The target was a tautomerase cis-CaaD-like domain-containing protein from Aspergillaceae.

Target sequence: MSYPVYTTEEIGERNHIAIYIETVPDAAPQAIRGRLYHVVGTILMGMTYAPRDTPDPETIPGHVPGSKKKIATIAKDDLIRFEQECCEVVPPPTAQVTISGKRLDPSKPLYRCGGWIEDVKKMAFEKGIFKDEK

Starting nanobody (VHH) sequence: EVQLVESGGGVVQPGRSLRLSCAASGFTIRQYAMSWVRQAPGKGLEWIGDIYYGGRTYYNPSLKSLVTISRDDSTNTLYLQMNSLRAEDTAIYYCAKASGLYGEDIDLWGKGTLVTVSS

All structures and binding outcomes described here were computed rather than measured.

## Candidate 1: Y102H/E104Q

The CDR3 replacements Y102H/E104Q gave a poorer predicted binder than the starting design, which remained the incumbent. Binder Y102 had rested against target E10, H16, H38 and V40 and hydrogen-bonded to G41 and R52. Binder E104 had contacted target M47, R112 and C113 and bonded to the backbones of I43 and C113. The candidate could not be placed reliably, and either replacement may have been responsible.

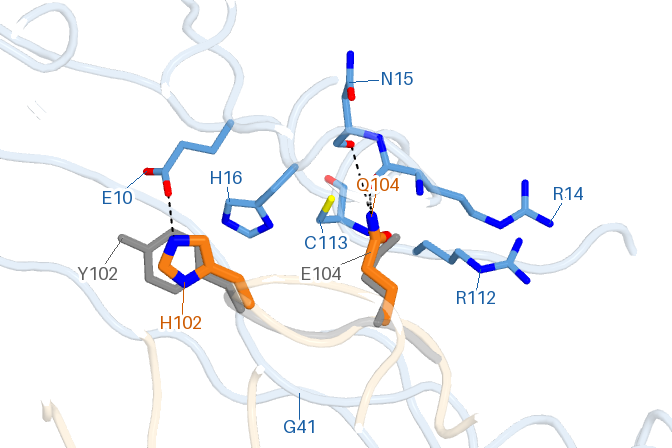
Y102H/E104Q near target E10, H16, R112 and C113, with old side chains in gray, new ones in orange and target residues in blue. These views use one predicted model apiece and draw its polar contacts as dashes; the description keeps to bonds found in a majority of the models.

## Candidate 2: Y102D

Y102D alone was predicted to be damaging and was not kept. Its binding geometry was uncertain, but aspartate lacks the ring that had lain against target H16, H38 and V40. It may also have brought an unfavorable negative charge near target E10.

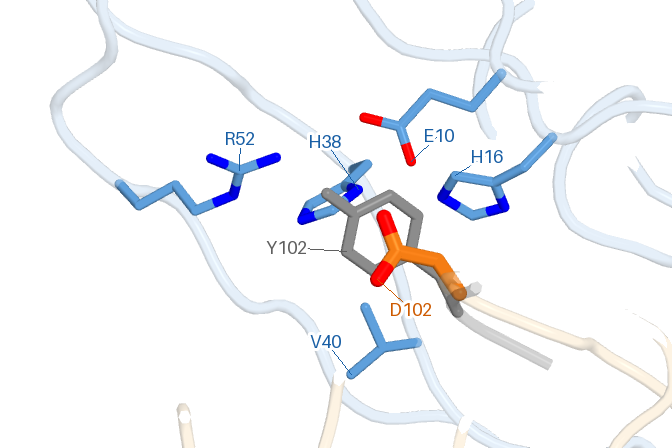
Y102D with target E10, H16, H38, V40 and R52.

## Candidate 3: Y58E/S99D

With Y58E in CDR2 and S99D in CDR3, the modelled interaction got stronger, and this candidate became the incumbent. Binder E58 only grazed target V40, T48 and A50, whereas tyrosine had packed against V40 and A50. Binder D99 settled against target E13, which serine had scarcely reached. Elsewhere, binder R56 gained contact with target A50, and binder Y52 lost its hydrogen bond to target G41. Closer packing at position 99 may have helped despite the like charges, but neither replacement was tested alone.

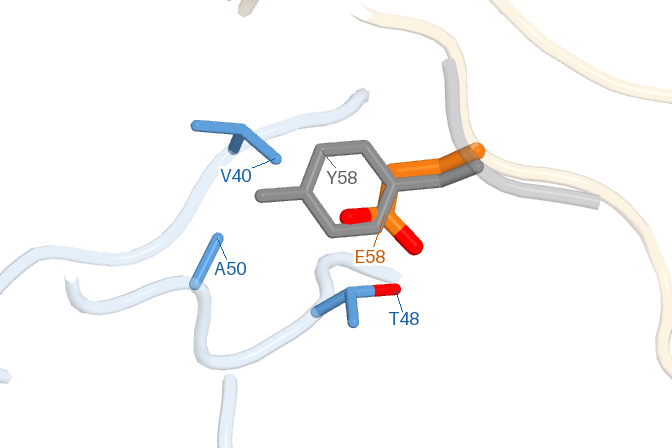
Y58E with target V40, T48 and A50.

## Candidate 4: I106Q

I106Q, in CDR3, was expected to hurt severely and was discarded. The isoleucine had packed against target T42, and no dependable structure emerged with glutamine. A flexible polar amide was probably a poor substitute for a branched hydrophobic side chain at this contact.

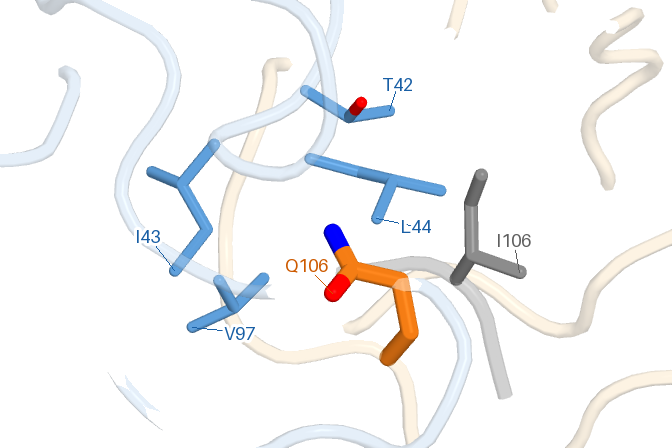
I106Q with target T42, I43, L44 and V97.

## Candidate 5: S35A/G100Q

S35A/G100Q produced a far poorer predicted binder, leaving the incumbent in place. Binder S35, in CDR1, had made no consistent target contact, and G100, in CDR3, had only brushed target G12. These contacts did not explain the loss, and the new complex was uncertain. An effect on loop shape was possible, since glycine permits backbone angles that other residues disfavor.

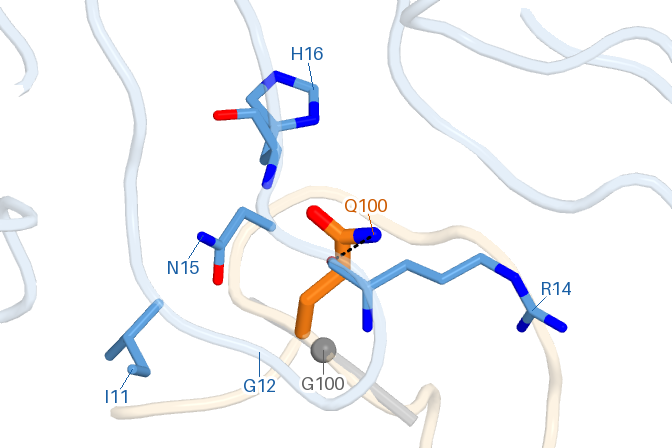
G100Q with target I11, G12, R14, N15 and H16.

## Candidate 6: D50G/Y52G

The modelled interaction became much weaker with the CDR2 pair D50G/Y52G, which was dropped. Binder Y52 had packed against target V40, while binder D50 had lain at the edge of contact with target G41. The candidate had no reliable placement. Removing both side chains may have cost aromatic packing and loosened the loop.

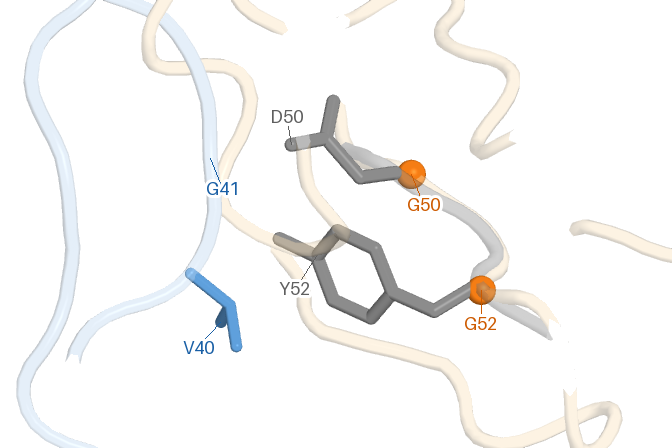
D50G/Y52G laid onto the incumbent's pose, with target V40 and G41.

## Candidate 7: R56I

R56I, in CDR2, was predicted to be advantageous and was carried forward. The arginine had contacted target A50 and hydrogen-bonded to its backbone, but had also sat close to the positively charged target R52. Isoleucine instead packed against that arginine. Relief of charge repulsion plausibly outweighed the loss of the A50 interactions and of a contact between binder L45 and target M45.

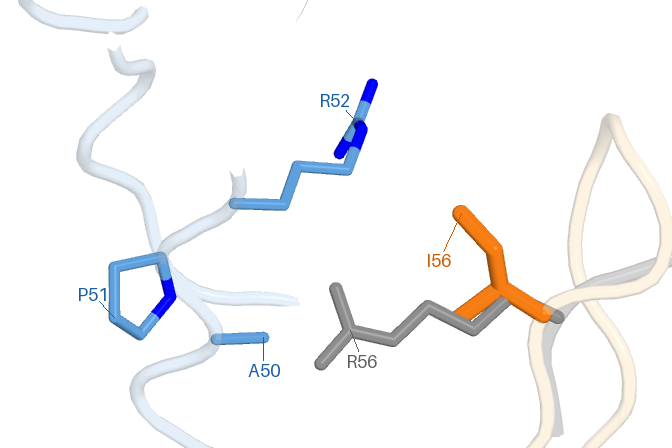
R56I with target A50, P51 and R52.

## Candidate 8: E58Y/D99S

E58Y/D99S, which restored two starting residues, weakened the modelled interaction and was not retained. Binder Y58 regained its packing against target V40 and A50, while binder S99 kept only a faint touch on target G12 and E13. As in candidate 3, the pair with closer contact at position 99 was preferred, although the two positions again changed together.

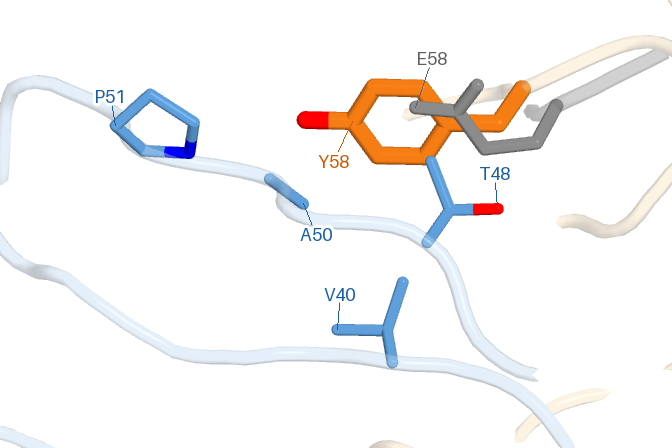
E58Y with target V40, T48, A50 and P51.

## Candidate 9: Y102F

Y102F was predicted to be tolerated, with no clear difference, so the incumbent kept its tyrosine. Phenylalanine preserved the packing against target H16, H38 and V40 and the backbone hydrogen bond to G41. It gave up the contact with target E10 and the hydrogen bond to target R52. Taken with Y102D, this suggested that the six-membered ring mattered more than the hydroxyl.

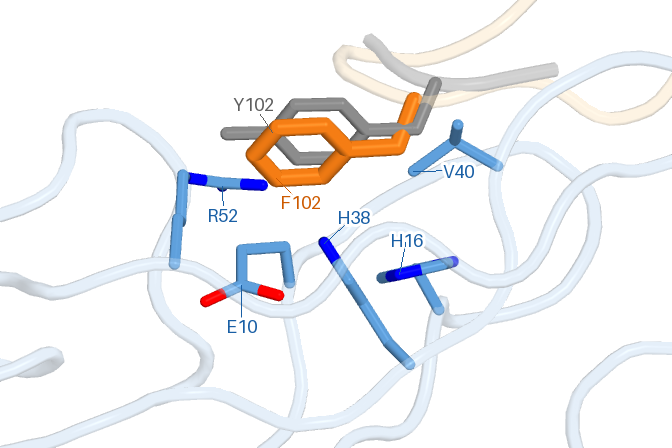
Y102F with target E10, H16, H38, V40 and R52.

## Candidate 10: E58H/A98H

E58H/A98H yielded a better predicted binder and became the incumbent. Binder H58 packed against target V40 and A50, which glutamate had hardly reached. In CDR3, binder H98 met target T42, where alanine had made no steady contact. Binder L45 also regained target M45, although binder Y52 lost its packing against target G41 and binder Y102 lost its backbone bond to that residue. Either histidine could have improved the fit by filling space at the interface.

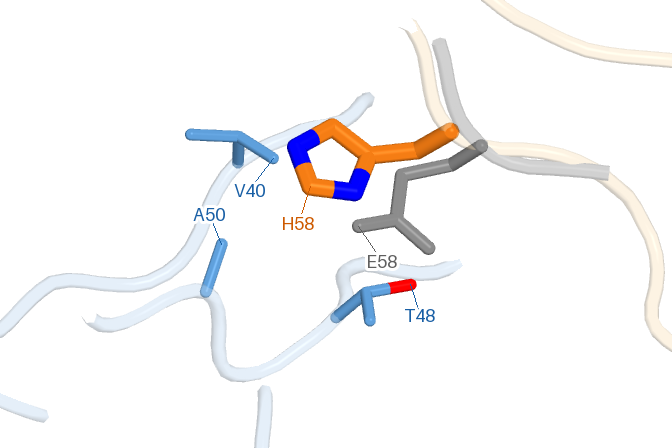
E58H with target V40, T48 and A50.

## Candidate 11: Y52H/G103T

Y52H/G103T was predicted to be highly damaging and was set aside. In the incumbent, binder Y52 lay against target V40 and hydrogen-bonded to the G41 backbone, while G103 in CDR3 skimmed target G41 and T42. No trustworthy arrangement was obtained for the candidate. Histidine may have been too short to stand in for tyrosine, or the branched threonine may have distorted CDR3.

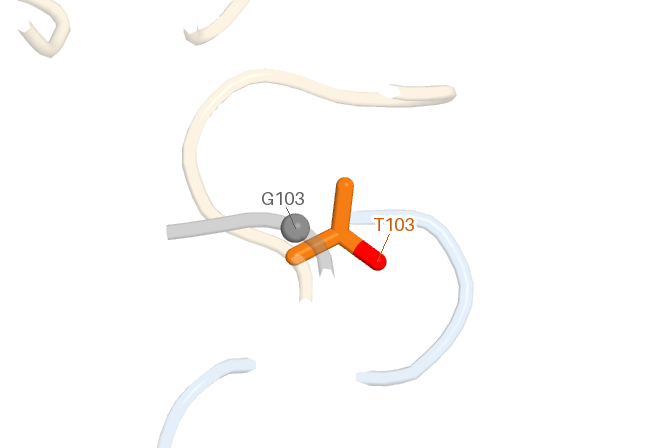
G103T, with no target residue close enough to be drawn.

## Candidate 12: Y52F/D105E

Y52F/D105E was expected to hurt binding, and the incumbent stood. Binder F52 still covered target V40 but, lacking a hydroxyl, lost the bond to the G41 backbone. In CDR3, binder D105 had formed salt bridges with target R14 and R112; the longer glutamate kept only the R112 bridge and added contact with target I43. Each replacement thus removed a polar interaction that could have mattered.

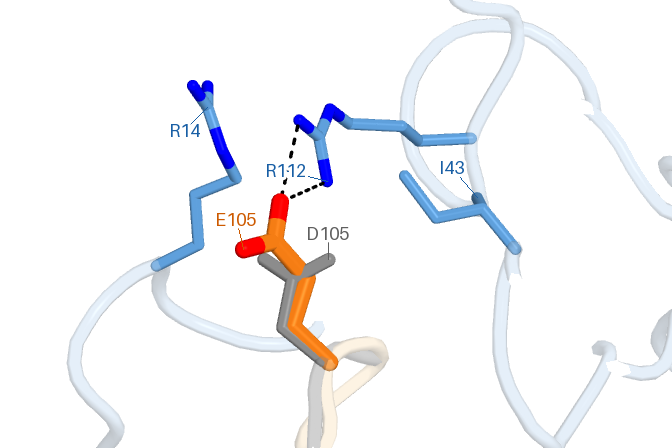
D105E with target R14, I43 and R112.

## Candidate 13: Y53V/I56Y

The CDR2 replacements Y53V/I56Y left the modelled interaction essentially unchanged and were not adopted. Binder V53 lost the contact that tyrosine had made with target P61, while binder Y56 leaned on target R52 as isoleucine had. Unless opposing effects cancelled, the P61 contact was dispensable and position 56 accepted either uncharged side chain.

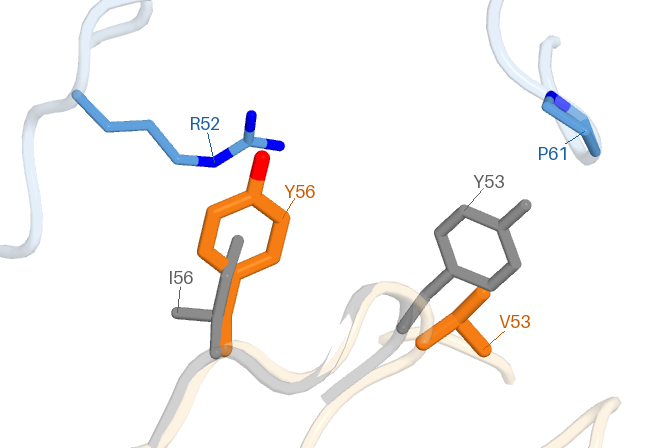
Y53V/I56Y with target R52 and P61.

## Candidate 14: D99N/I106R

D99N/I106R gave a much poorer predicted binder and was rejected. Binder D99 had packed against target E13 and shared a backbone hydrogen bond with it, and binder I106 had contacted target T42. The new contacts could not be assigned with confidence. The result echoed I106Q, consistent with a need for a hydrophobic residue there, but D99N may also have contributed.

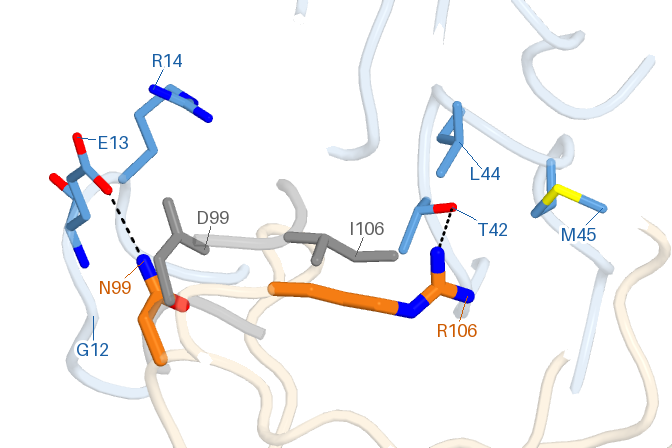
D99N/I106R with target E13, R14, T42 and L44.

## Candidate 15: D50N/H98F

D50N/H98F greatly weakened the modelled interaction and was not carried forward. Binder N50, like aspartate, only grazed target G41, whereas binder F98 kept the T42 contact and added G41. Further contacts appeared between binder L45 and target L44, and between binder Y102 and target H16.

However, binder Y52 and E104 lost their hydrogen bonds to the backbones of target G41 and I43, respectively. Binder H58 also left target V40, and binder D99 approached the like charge of target E13. These wider shifts probably outweighed the added contacts.

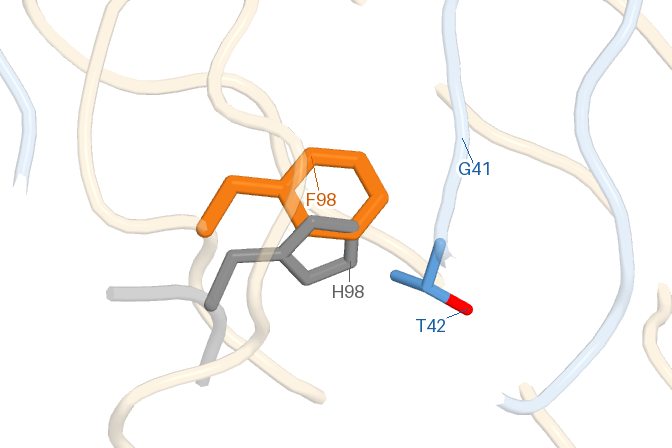
H98F with target G41 and T42.

## Candidate 16: H58Y/H98T

H58Y/H98T was predicted to be tolerated but did not displace the incumbent. Binder Y58 covered target V40 and A50 as histidine had, suggesting that either ring fitted. Binder T98 scarcely reached target T42, and binder I106 lost its packing there too. A new backbone hydrogen bond between binder L101 and target I11 may have compensated.

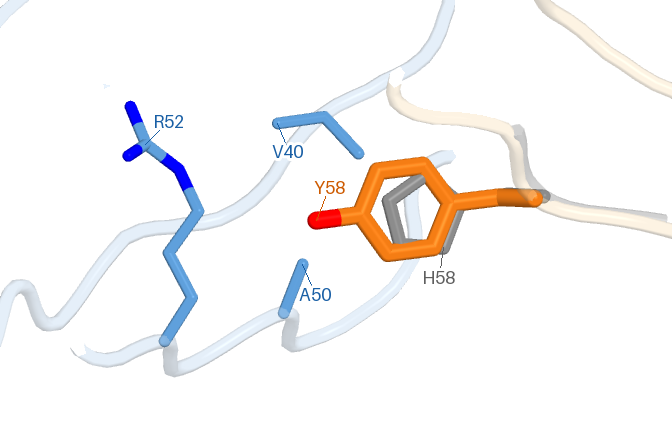
H58Y with target V40, A50 and R52.

## Candidate 17: G103P/E104D

The adjacent CDR3 replacements G103P/E104D were expected to hurt greatly and were discarded. Binder P103 packed against target V40, and both new residues formed backbone bonds with target G41. The shorter D104 also bonded to target H16, but lost all the glutamate's interactions with target I43, M47, R112 and C113, including the R112 salt bridge.

Binder Y52 and H58 both lost target V40, and Y52 lost its bond to target G41. New contacts with target L44, M45 and T48 apparently could not offset this rearrangement.

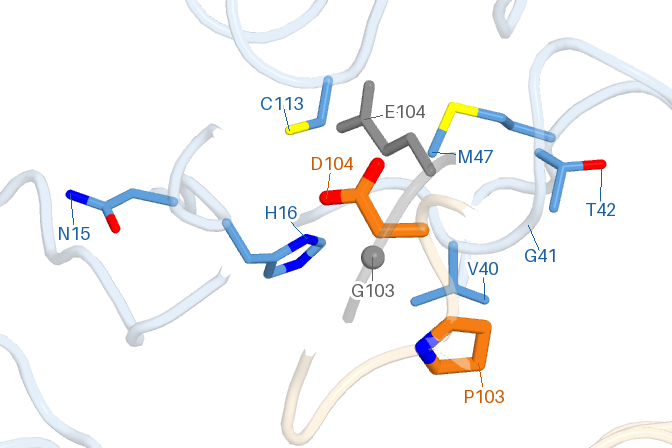
G103P/E104D with target H16, V40, G41, M47 and C113.

## Final design

Candidate 10 ranked highest in the series. It carried R56I/Y58H/A98H/S99D relative to the starting design and was a far better predicted binder, with a confidently modelled interface.

Final sequence: EVQLVESGGGVVQPGRSLRLSCAASGFTIRQYAMSWVRQAPGKGLEWIGDIYYGGITHYNPSLKSLVTISRDDSTNTLYLQMNSLRAEDTAIYYCAKHDGLYGEDIDLWGKGTLVTVSS

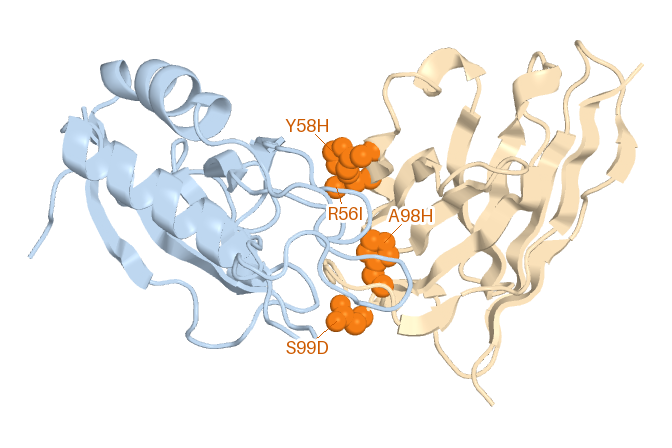
The final complex, with the target in pale blue, the binder in pale orange and side chains that differ from the start as orange spheres.

## What the target wanted from a binder

The predictions favored an interface centered on CDR3. This called for tyrosine or phenylalanine at binder position 102 against target H16, H38 and V40, glutamate at 104 reaching target R112 and C113, aspartate at 105 bridging target R14 and R112, and hydrophobic isoleucine at 106. Binder H98 and D99 belonged to favored combinations, although neither was assessed alone.

In CDR2, the models favored an uncharged residue at 56 beside target R52. The best design also had a ring at 58 over target V40 and A50, and a tyrosine at 52 bonded to the target G41 backbone. Binder framework residues L45, W47 and W109, which were never varied, covered the hydrophobic target residues L44, M45 and I99.

Single replacements argued against arginine at binder position 56, aspartate at 102 and glutamine at 106. Paired replacements suggested, less decisively, leaving binder D50, Y52, G100 and G103 intact and not exchanging the acidic residues at 104 and 105 for ones of a different length.